Student: The binder covers a strand surface, with neighboring loops, on an archaeal TfoX N-terminal domain-containing protein.

The target sequence is: MPSGANSLEKVRSVLPEITARKMMGEYLLYMDGILFGGIYDDRLLLKITKASSTMLKEYDSALPYDGGGEMILFSEPYDEELLKKVVMAMVPELRK

The starting nanobody, numbered sequentially rather than by an antibody scheme, is: EVQLVESGGGLVQAGGSLRLSCVASGITIDHDEMAWYRQPPGNERDWVATIMGHRTEYADSVKGRFTVSRDNAKNTLYLQMNSLEPEDTATYYCWDGERQIWGQGTLVTVSS

The two are predicted to dock like this:
């Protein structure tokens, strides 16, 4: 089993509306066609936006891979209500 | 308006080289996960190469012959194709993962 399949299932249980695209063994995650984050080495990383940085002040940052941009590490165990709220707030910002 | 425009395709003899360009407008592709695909005549669109940060990955059929790269100053993705073979004949498409958009394609024909 690829290491990302179980991690993707956990995220989908909280955010059933998302779509995912697998690339180089990682997952790109989309809400309404808008890329909001990814699963990288079984870590859920969220793009840094006004909403995510404000709502997730206590969360650490991380790089998804060498040469990638800094993201917010949404660490397990997931605060499911917070995850729903932050992603829904991020989407309008990212849609432009 | 967000667009990807491929260019550089054409007719080339087997063993030759071509460099394809994909110029992005309306977005900055810096740090974007991007890929090249190709669609041989009468066939499905096949993955060719991916660039993600400093990492690149290639389909087995092109490994060692093709190189994907990015020039952020020109907002352009490239595909250098060397040692071309007739089976490389296809329309080549650029794809950007940030917006999930495709270019219109550029035709490469490799004659024997």
């Amino acid at each position: 089993m690829p290491s990302g399949a179980n991690s993707l299932e956990k995220v989908r249980s909280v955010l059933p509306e998302i779509t995912a695209r697998k690339m180089m063994g990682e997952y790109l995650l989309y809400m309404d066609g808008i890329l909001f984050g990814g699963i990288y080495d079984d870590r859920l990383l969220l793009k840094i936006t006004k909403a995510s940085s404000t709502m997730l002040k206590e969360y650490d940052s991380a790089l998804p891979y060498d040469g990638g941009g800094e993201m917010i590490l949404f660490s397990e165990p997931y605060d499911e209500e917070l995850l729903k709220k932050v992603v829904m707030a991020m989407v309008p910002e990212l849609r432009k | 308006e967000v667009q990807l425009v491929e260019s550089g395709g054409g007719l080339v003899q087997a063993g030759g080289s071509l460099r394809l360009s994909c110029v992005a407008s309306g977005i900055t592709i810096d740090h974007d996960e991007m890929a090249w695909y190709r669609q041989p005549p009468g066939n499905e669109r096949d993955w060719v190469a991916t660039i993600m940060g400093h990492r690149t990955e290639y389909a087995d059929s092109v490994k060692g012959r093709f190189t994907v790269s990015r020039d952020n100053a020109k907002n352009t993705l490239y595909l250098q194709m060397n040692s071309l073979e007739p089976e490389d004949t296809a329309t080549y498409y650029c794809w950007d993962g940030e917006r999930q958009i495709w270019g219109q394609g550029t035709l490469v024909t490799v004659s024997s």

Tutor: That surface mixes hydrophobic side chains, on target Met23, Met24 and Leu28, with the aromatic Tyr30 and Tyr65 and the positive Arg21 and Lys47. All structures here are models, and the binding effects are computed from them rather than measured.

Student: What does M52L/R55S do in the binder's CDR2?

Tutor: It is predicted to impair binding severely. Binder Met52 and Arg55 both rest against target Met24, with Met52 also reaching Tyr65. The shorter replacements may leave that patch poorly covered, but no reliable pose emerges to show it. We keep the starting sequence.

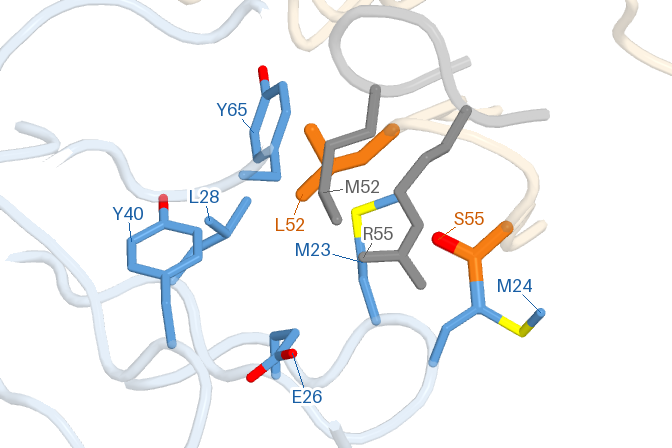
M52L/R55S near target Met23, Met24 and Tyr65, with old side chains gray, new ones orange and target residues blue. Each close-up shows one of several predicted models, with close polar atoms joined by dashes; only those that persist from model to model count as bonds in the text.

Student: And E33V, in CDR1?

Tutor: The calculation favors it. Binder Glu33 lies against target Met23 and Leu28 and hydrogen-bonds to Tyr65. Valine gives up the bond but keeps both hydrophobic neighbors, which probably suit it better than they suit a charge. This becomes the working design.

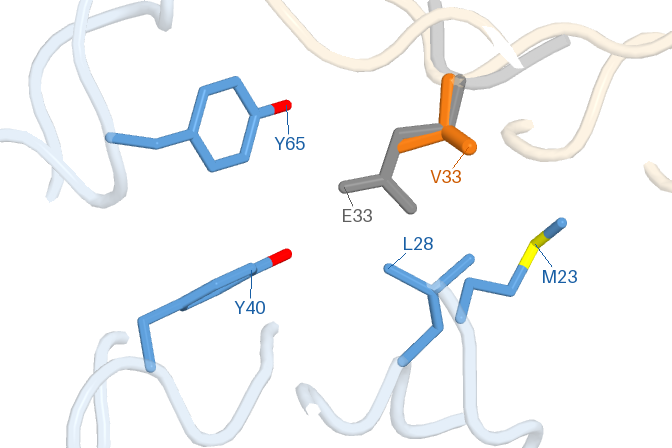
E33V with target Met23, Leu28 and Tyr65.

Student: How does G97D fare in CDR3?

Tutor: It underperforms in silico. Binder Gly97 hydrogen-bonds through its backbone to target Tyr30. Aspartate bonds to Tyr30 and forms a salt bridge with Arg21, but the backbone link goes. Binder Val33 also loses target Leu28, and binder Trp95 loses Arg21 and Met23, losses that seem to outweigh the charge pair. Glycine stays.

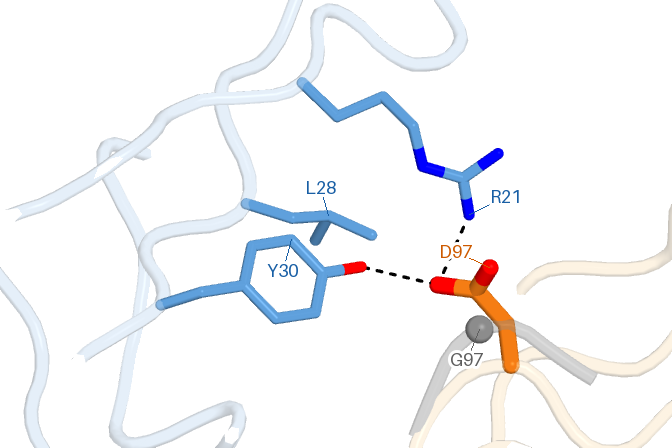
G97D with target Arg21, Leu28 and Tyr30.

Student: What about I51P/E98S?

Tutor: The pair is computed to be unfavorable and is dropped. In CDR3, Ser98 stays against target Leu35 and adds a backbone hydrogen bond to it, but lacks glutamate's salt bridge to Lys47. In CDR2, proline replaces an isoleucine that only grazes target Met24. Binder Trp47 gains contact with Met24, while binder Val33 and Thr50 lose Leu28 and Met23, respectively. Either swap could be responsible.

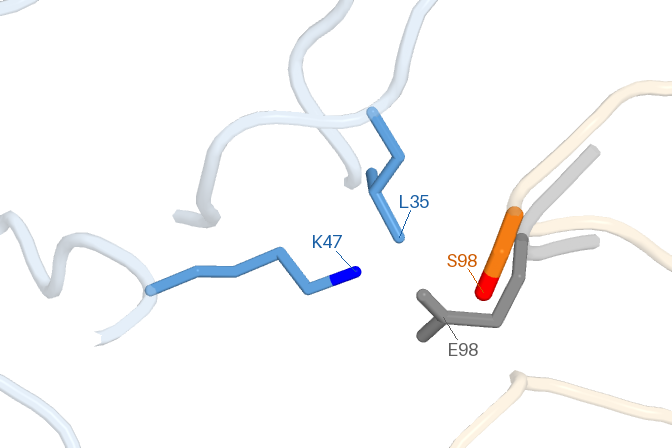
E98S with target Leu35 and Lys47.

Student: Does E57Q matter?

Tutor: Predicted binding is essentially unchanged. Both side chains lean on target Met24 from CDR2, suggesting that the charge contributes little. The working design keeps glutamate.

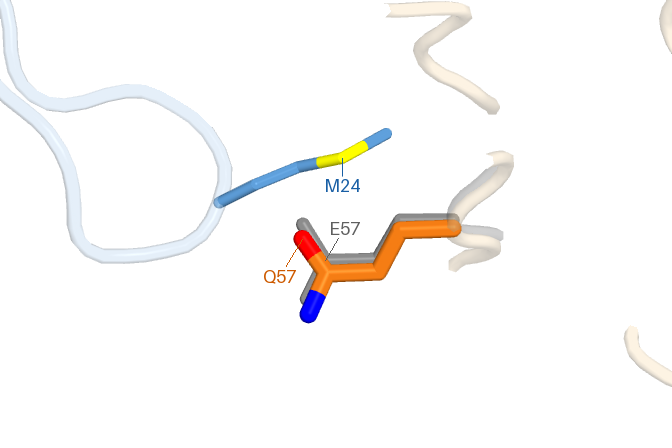
E57Q beside target Met24.

Student: What happens with G97N?

Tutor: It is predicted to weaken binding, so glycine remains. Asparagine bonds to target Tyr30, but without the backbone link. Binder Val33, His54 and Trp95 lose their packing with target Leu28, Gly67 and Arg21, respectively. As with aspartate, a short polar side chain appears to unsettle other contacts.

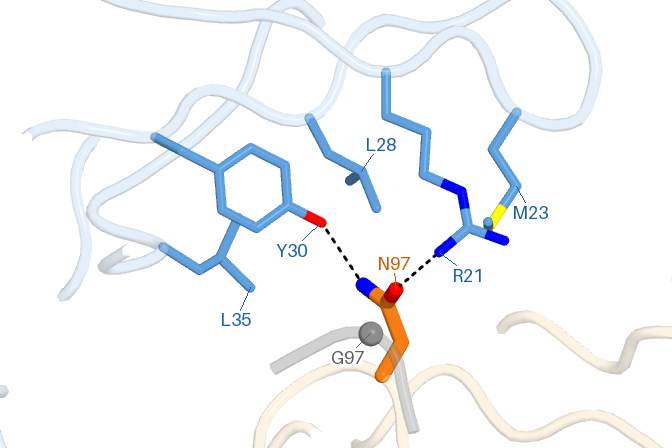
G97N with target Arg21, Leu28 and Tyr30.

Student: And Q100I, further along CDR3?

Tutor: The calculation is about neutral, and the swap is not kept. Isoleucine preserves glutamine's packing against target Tyr30 but loses its hydrogen bond to the Gly33 backbone. That bond may be dispensable, or offset by a more hydrophobic contact.

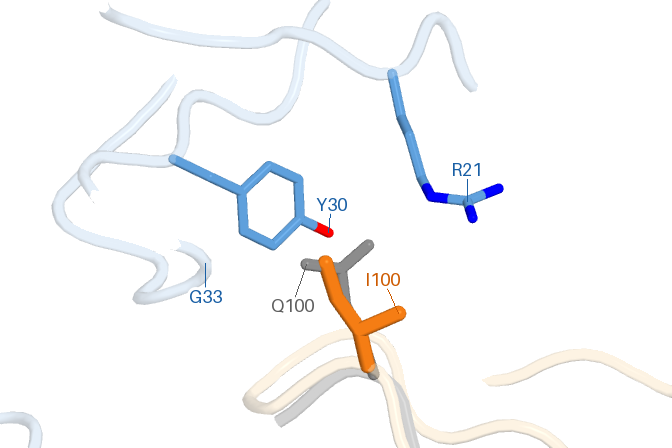
Q100I with target Tyr30 and Gly33.

Student: How about G53N/R55Y/R99L/Q100V?

Tutor: This candidate is strongly disfavored by the calculation and is set aside. In the working design, binder Gly53 skims the target's Tyr65–Gly68 loop, while Arg55, Arg99 and Gln100 hydrogen-bond to the backbones of target Met24, Lys96 and Gly33, respectively. Crowding and lost bonds are both plausible, but without a dependable pose the cause stays open.

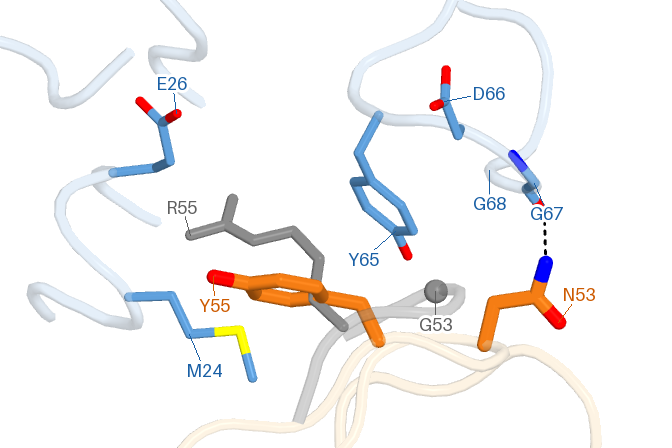
R55Y and G53N with target Met24 and the Tyr65–Gly68 loop.

Student: What comes of T50K/R55I/E57G/G97Y?

Tutor: It underperforms badly in silico, with no trustworthy placement, and is discarded. Binder Thr50, Arg55 and Glu57 all touch target Met24, so much of that methionine's surroundings changes at once. The effect of replacing Gly97, beside target Tyr30, cannot be separated out.

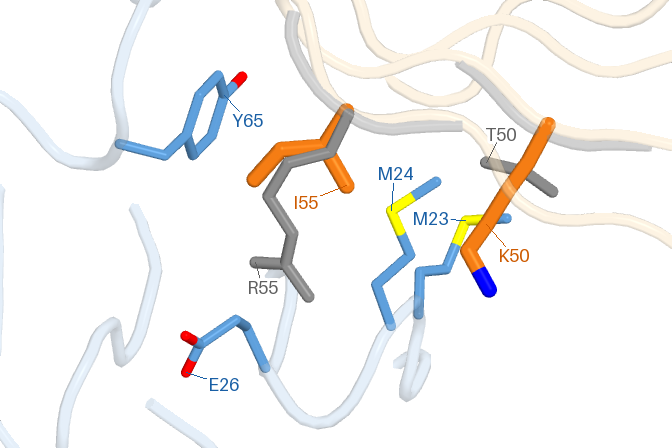
T50K and R55I laid onto the earlier design's pose, near target Met23 and Met24.

Student: And T56N in CDR2?

Tutor: It makes no clear difference to predicted binding. Either residue merely brushes target Met24. Elsewhere, binder Arg99 gains a hydrogen bond to the target's Leu94 backbone, with no evident benefit. Threonine stays.

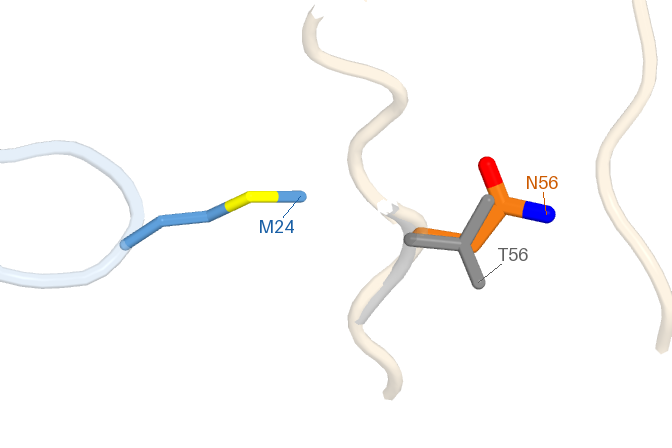
T56N near target Met24.

Student: What does H31E/R55G do?

Tutor: It is computed to be highly unfavorable and is not carried forward. Binder His31, in CDR1, nestles against target Gly68 and Gly69 and hydrogen-bonds to the Gly67 and Gly69 backbones. Glutamate may fit that loop poorly, and glycine removes Arg55's side chain from target Met24. The model cannot settle on a pose, so both explanations are conjecture.

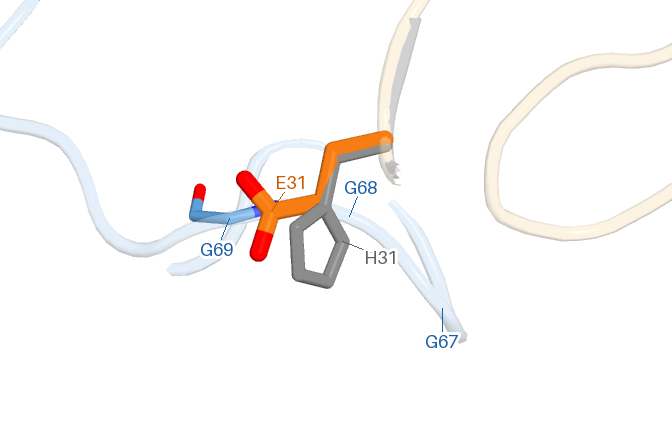
H31E laid onto the earlier design's pose, beside target Gly67, Gly68 and Gly69.

Student: How does E98D compare?

Tutor: It is predicted to strengthen binding. Aspartate keeps the salt bridge to target Lys47 and the packing against Leu35, and adds a backbone-to-backbone hydrogen bond with Leu35. Serine makes that bond too, but lacks the charge. A shorter acid seems to let the loop have both, and it joins the working design.

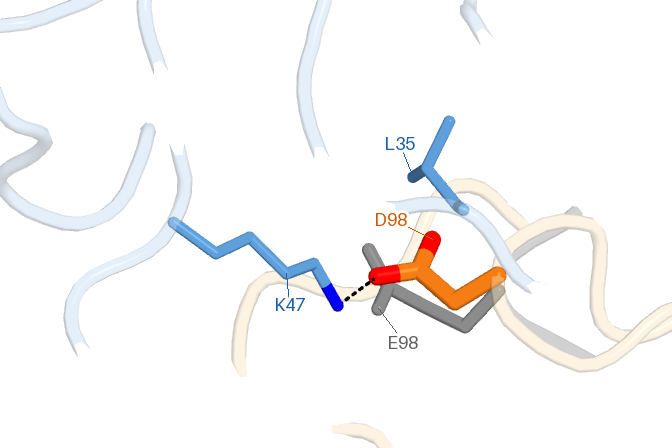
E98D with target Leu35 and Lys47.

Student: What about I51V/T56I/G97L/R99K?

Tutor: The set is predicted to impair binding greatly, and none of it is kept. Binder positions 51 and 56 remain peripheral. Leu97 reaches target Met23 and Leu28 but loses the backbone bond to Tyr30, while Lys99 lacks arginine's bond to the Leu94 backbone. Binder His31, Trp95 and Asp98 also lose links to target Gly69, Met23 and Leu35, respectively. The added hydrophobic contact apparently cannot make up for all this.

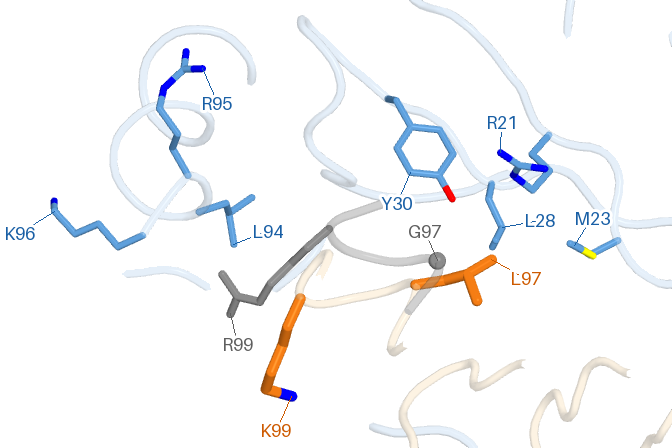
G97L and R99K with target Met23, Leu28, Tyr30 and Leu94.

Student: And T56I/G97Y?

Tutor: This pair outperforms in silico and becomes the working design. Tyr97 lies against target Arg21 and Met23, displacing binder Trp95 from both, yet preserves the backbone bond to Tyr30 that aspartate, asparagine and leucine lose. Binder Val33 and Met52 gain packing with Met23, though Asp98 loses its backbone bond to Leu35. Ile56 hardly meets the target, so tyrosine is the likelier contributor, but neither swap is isolated.

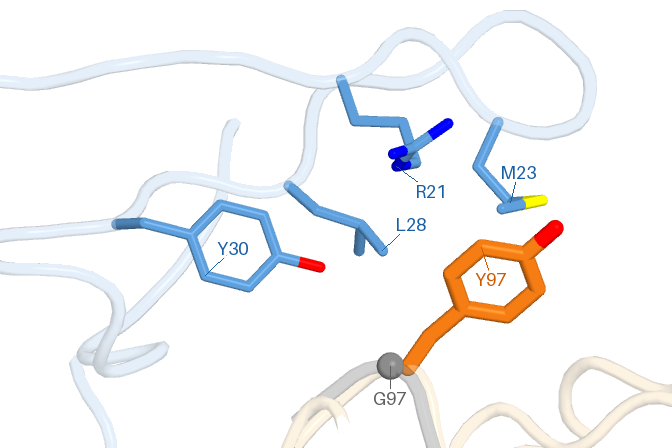
G97Y with target Arg21, Met23 and Tyr30.

Student: How does M52L/G53D/R55S/Q100M fare?

Tutor: The calculation disfavors it heavily and yields no convincing pose, so the working design stands. The swaps alter binder Met52 and Arg55 around target Met24, put an acid near target Asp66, and remove the amide that bonds to target Gly33. Since M52L/R55S already underperforms sharply in the starting design, that pair may be enough to explain it.

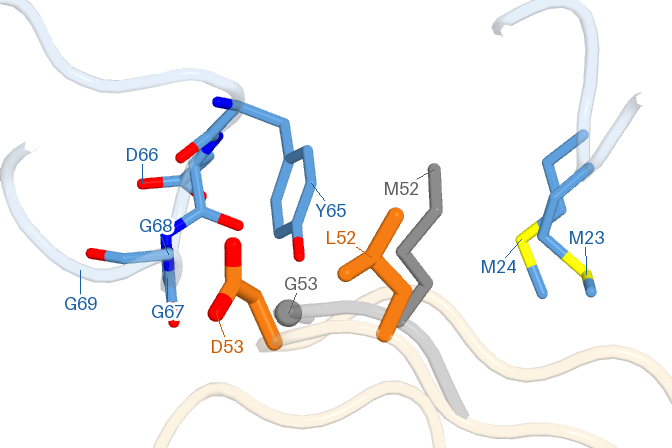
M52L and G53D laid onto the earlier design's pose, near target Met24, Tyr65 and Asp66.

Student: What about D30R/D32N/T50D/Y97G?

Tutor: It is predicted to improve binding and is carried forward. Binder positions 30 and 32, in CDR1, make no lasting target contact before or after. Asp50 keeps target Met23 but lets go of Met24. Gly97 gives up tyrosine's packing and retains the bond to Tyr30. Binder Trp95 returns to target Arg21, framework Tyr37 hydrogen-bonds to that arginine, and Asp98 regains its backbone bond to Leu35. These gains may help, but no single swap can be credited.

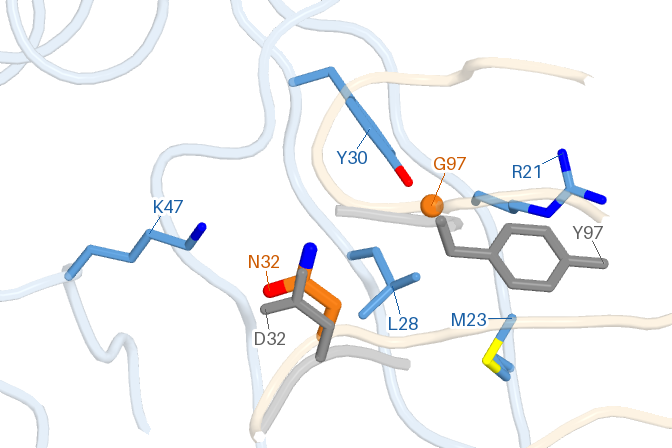
Y97G and D32N with target Arg21, Met23, Tyr30 and Lys47.

Student: Which design is best overall?

Tutor: That last candidate, which carries D30R/D32N/E33V/T50D/T56I/E98D relative to the start. It is predicted to bind far better, with a confidently modelled interface.

Its sequence is: EVQLVESGGGLVQAGGSLRLSCVASGITIRHNVMAWYRQPPGNERDWVADIMGHRIEYADSVKGRFTVSRDNAKNTLYLQMNSLEPEDTATYYCWDGDRQIWGQGTLVTVSS

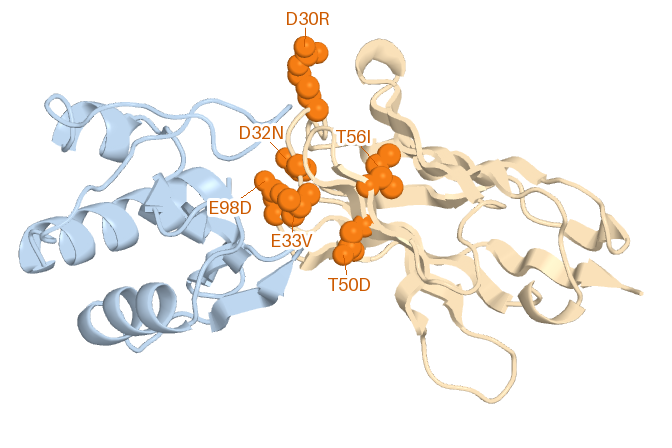
The final complex, with the target pale blue, the binder pale orange and side chains that differ from the start as orange spheres.

Student: So what does this target want from a binder?

Tutor: The predictions favor hydrophobic cover for target Met23, Met24 and Leu28, with valine rather than glutamate at binder 33, and Met52 and Arg55 retained. Every candidate replacing Arg55 loses a reliable pose, although it is never swapped alone. Binder His31 and His54 hold the target's Asp66–Gly69 loop, and Tyr37 and Trp95 meet target Arg21.

In CDR3, they favor a short acid at 98, pairing with target Lys47 while its backbone bonds to Leu35. Position 97 does best with a residue that preserves the backbone bond to target Tyr30, as glycine and tyrosine can. Binder positions 56, 57 and 100 tolerate the single swaps tried. The calculations argue against aspartate or asparagine at 97, against replacing several partners of target Met24 together, and against judging a new contact without checking what is lost around it.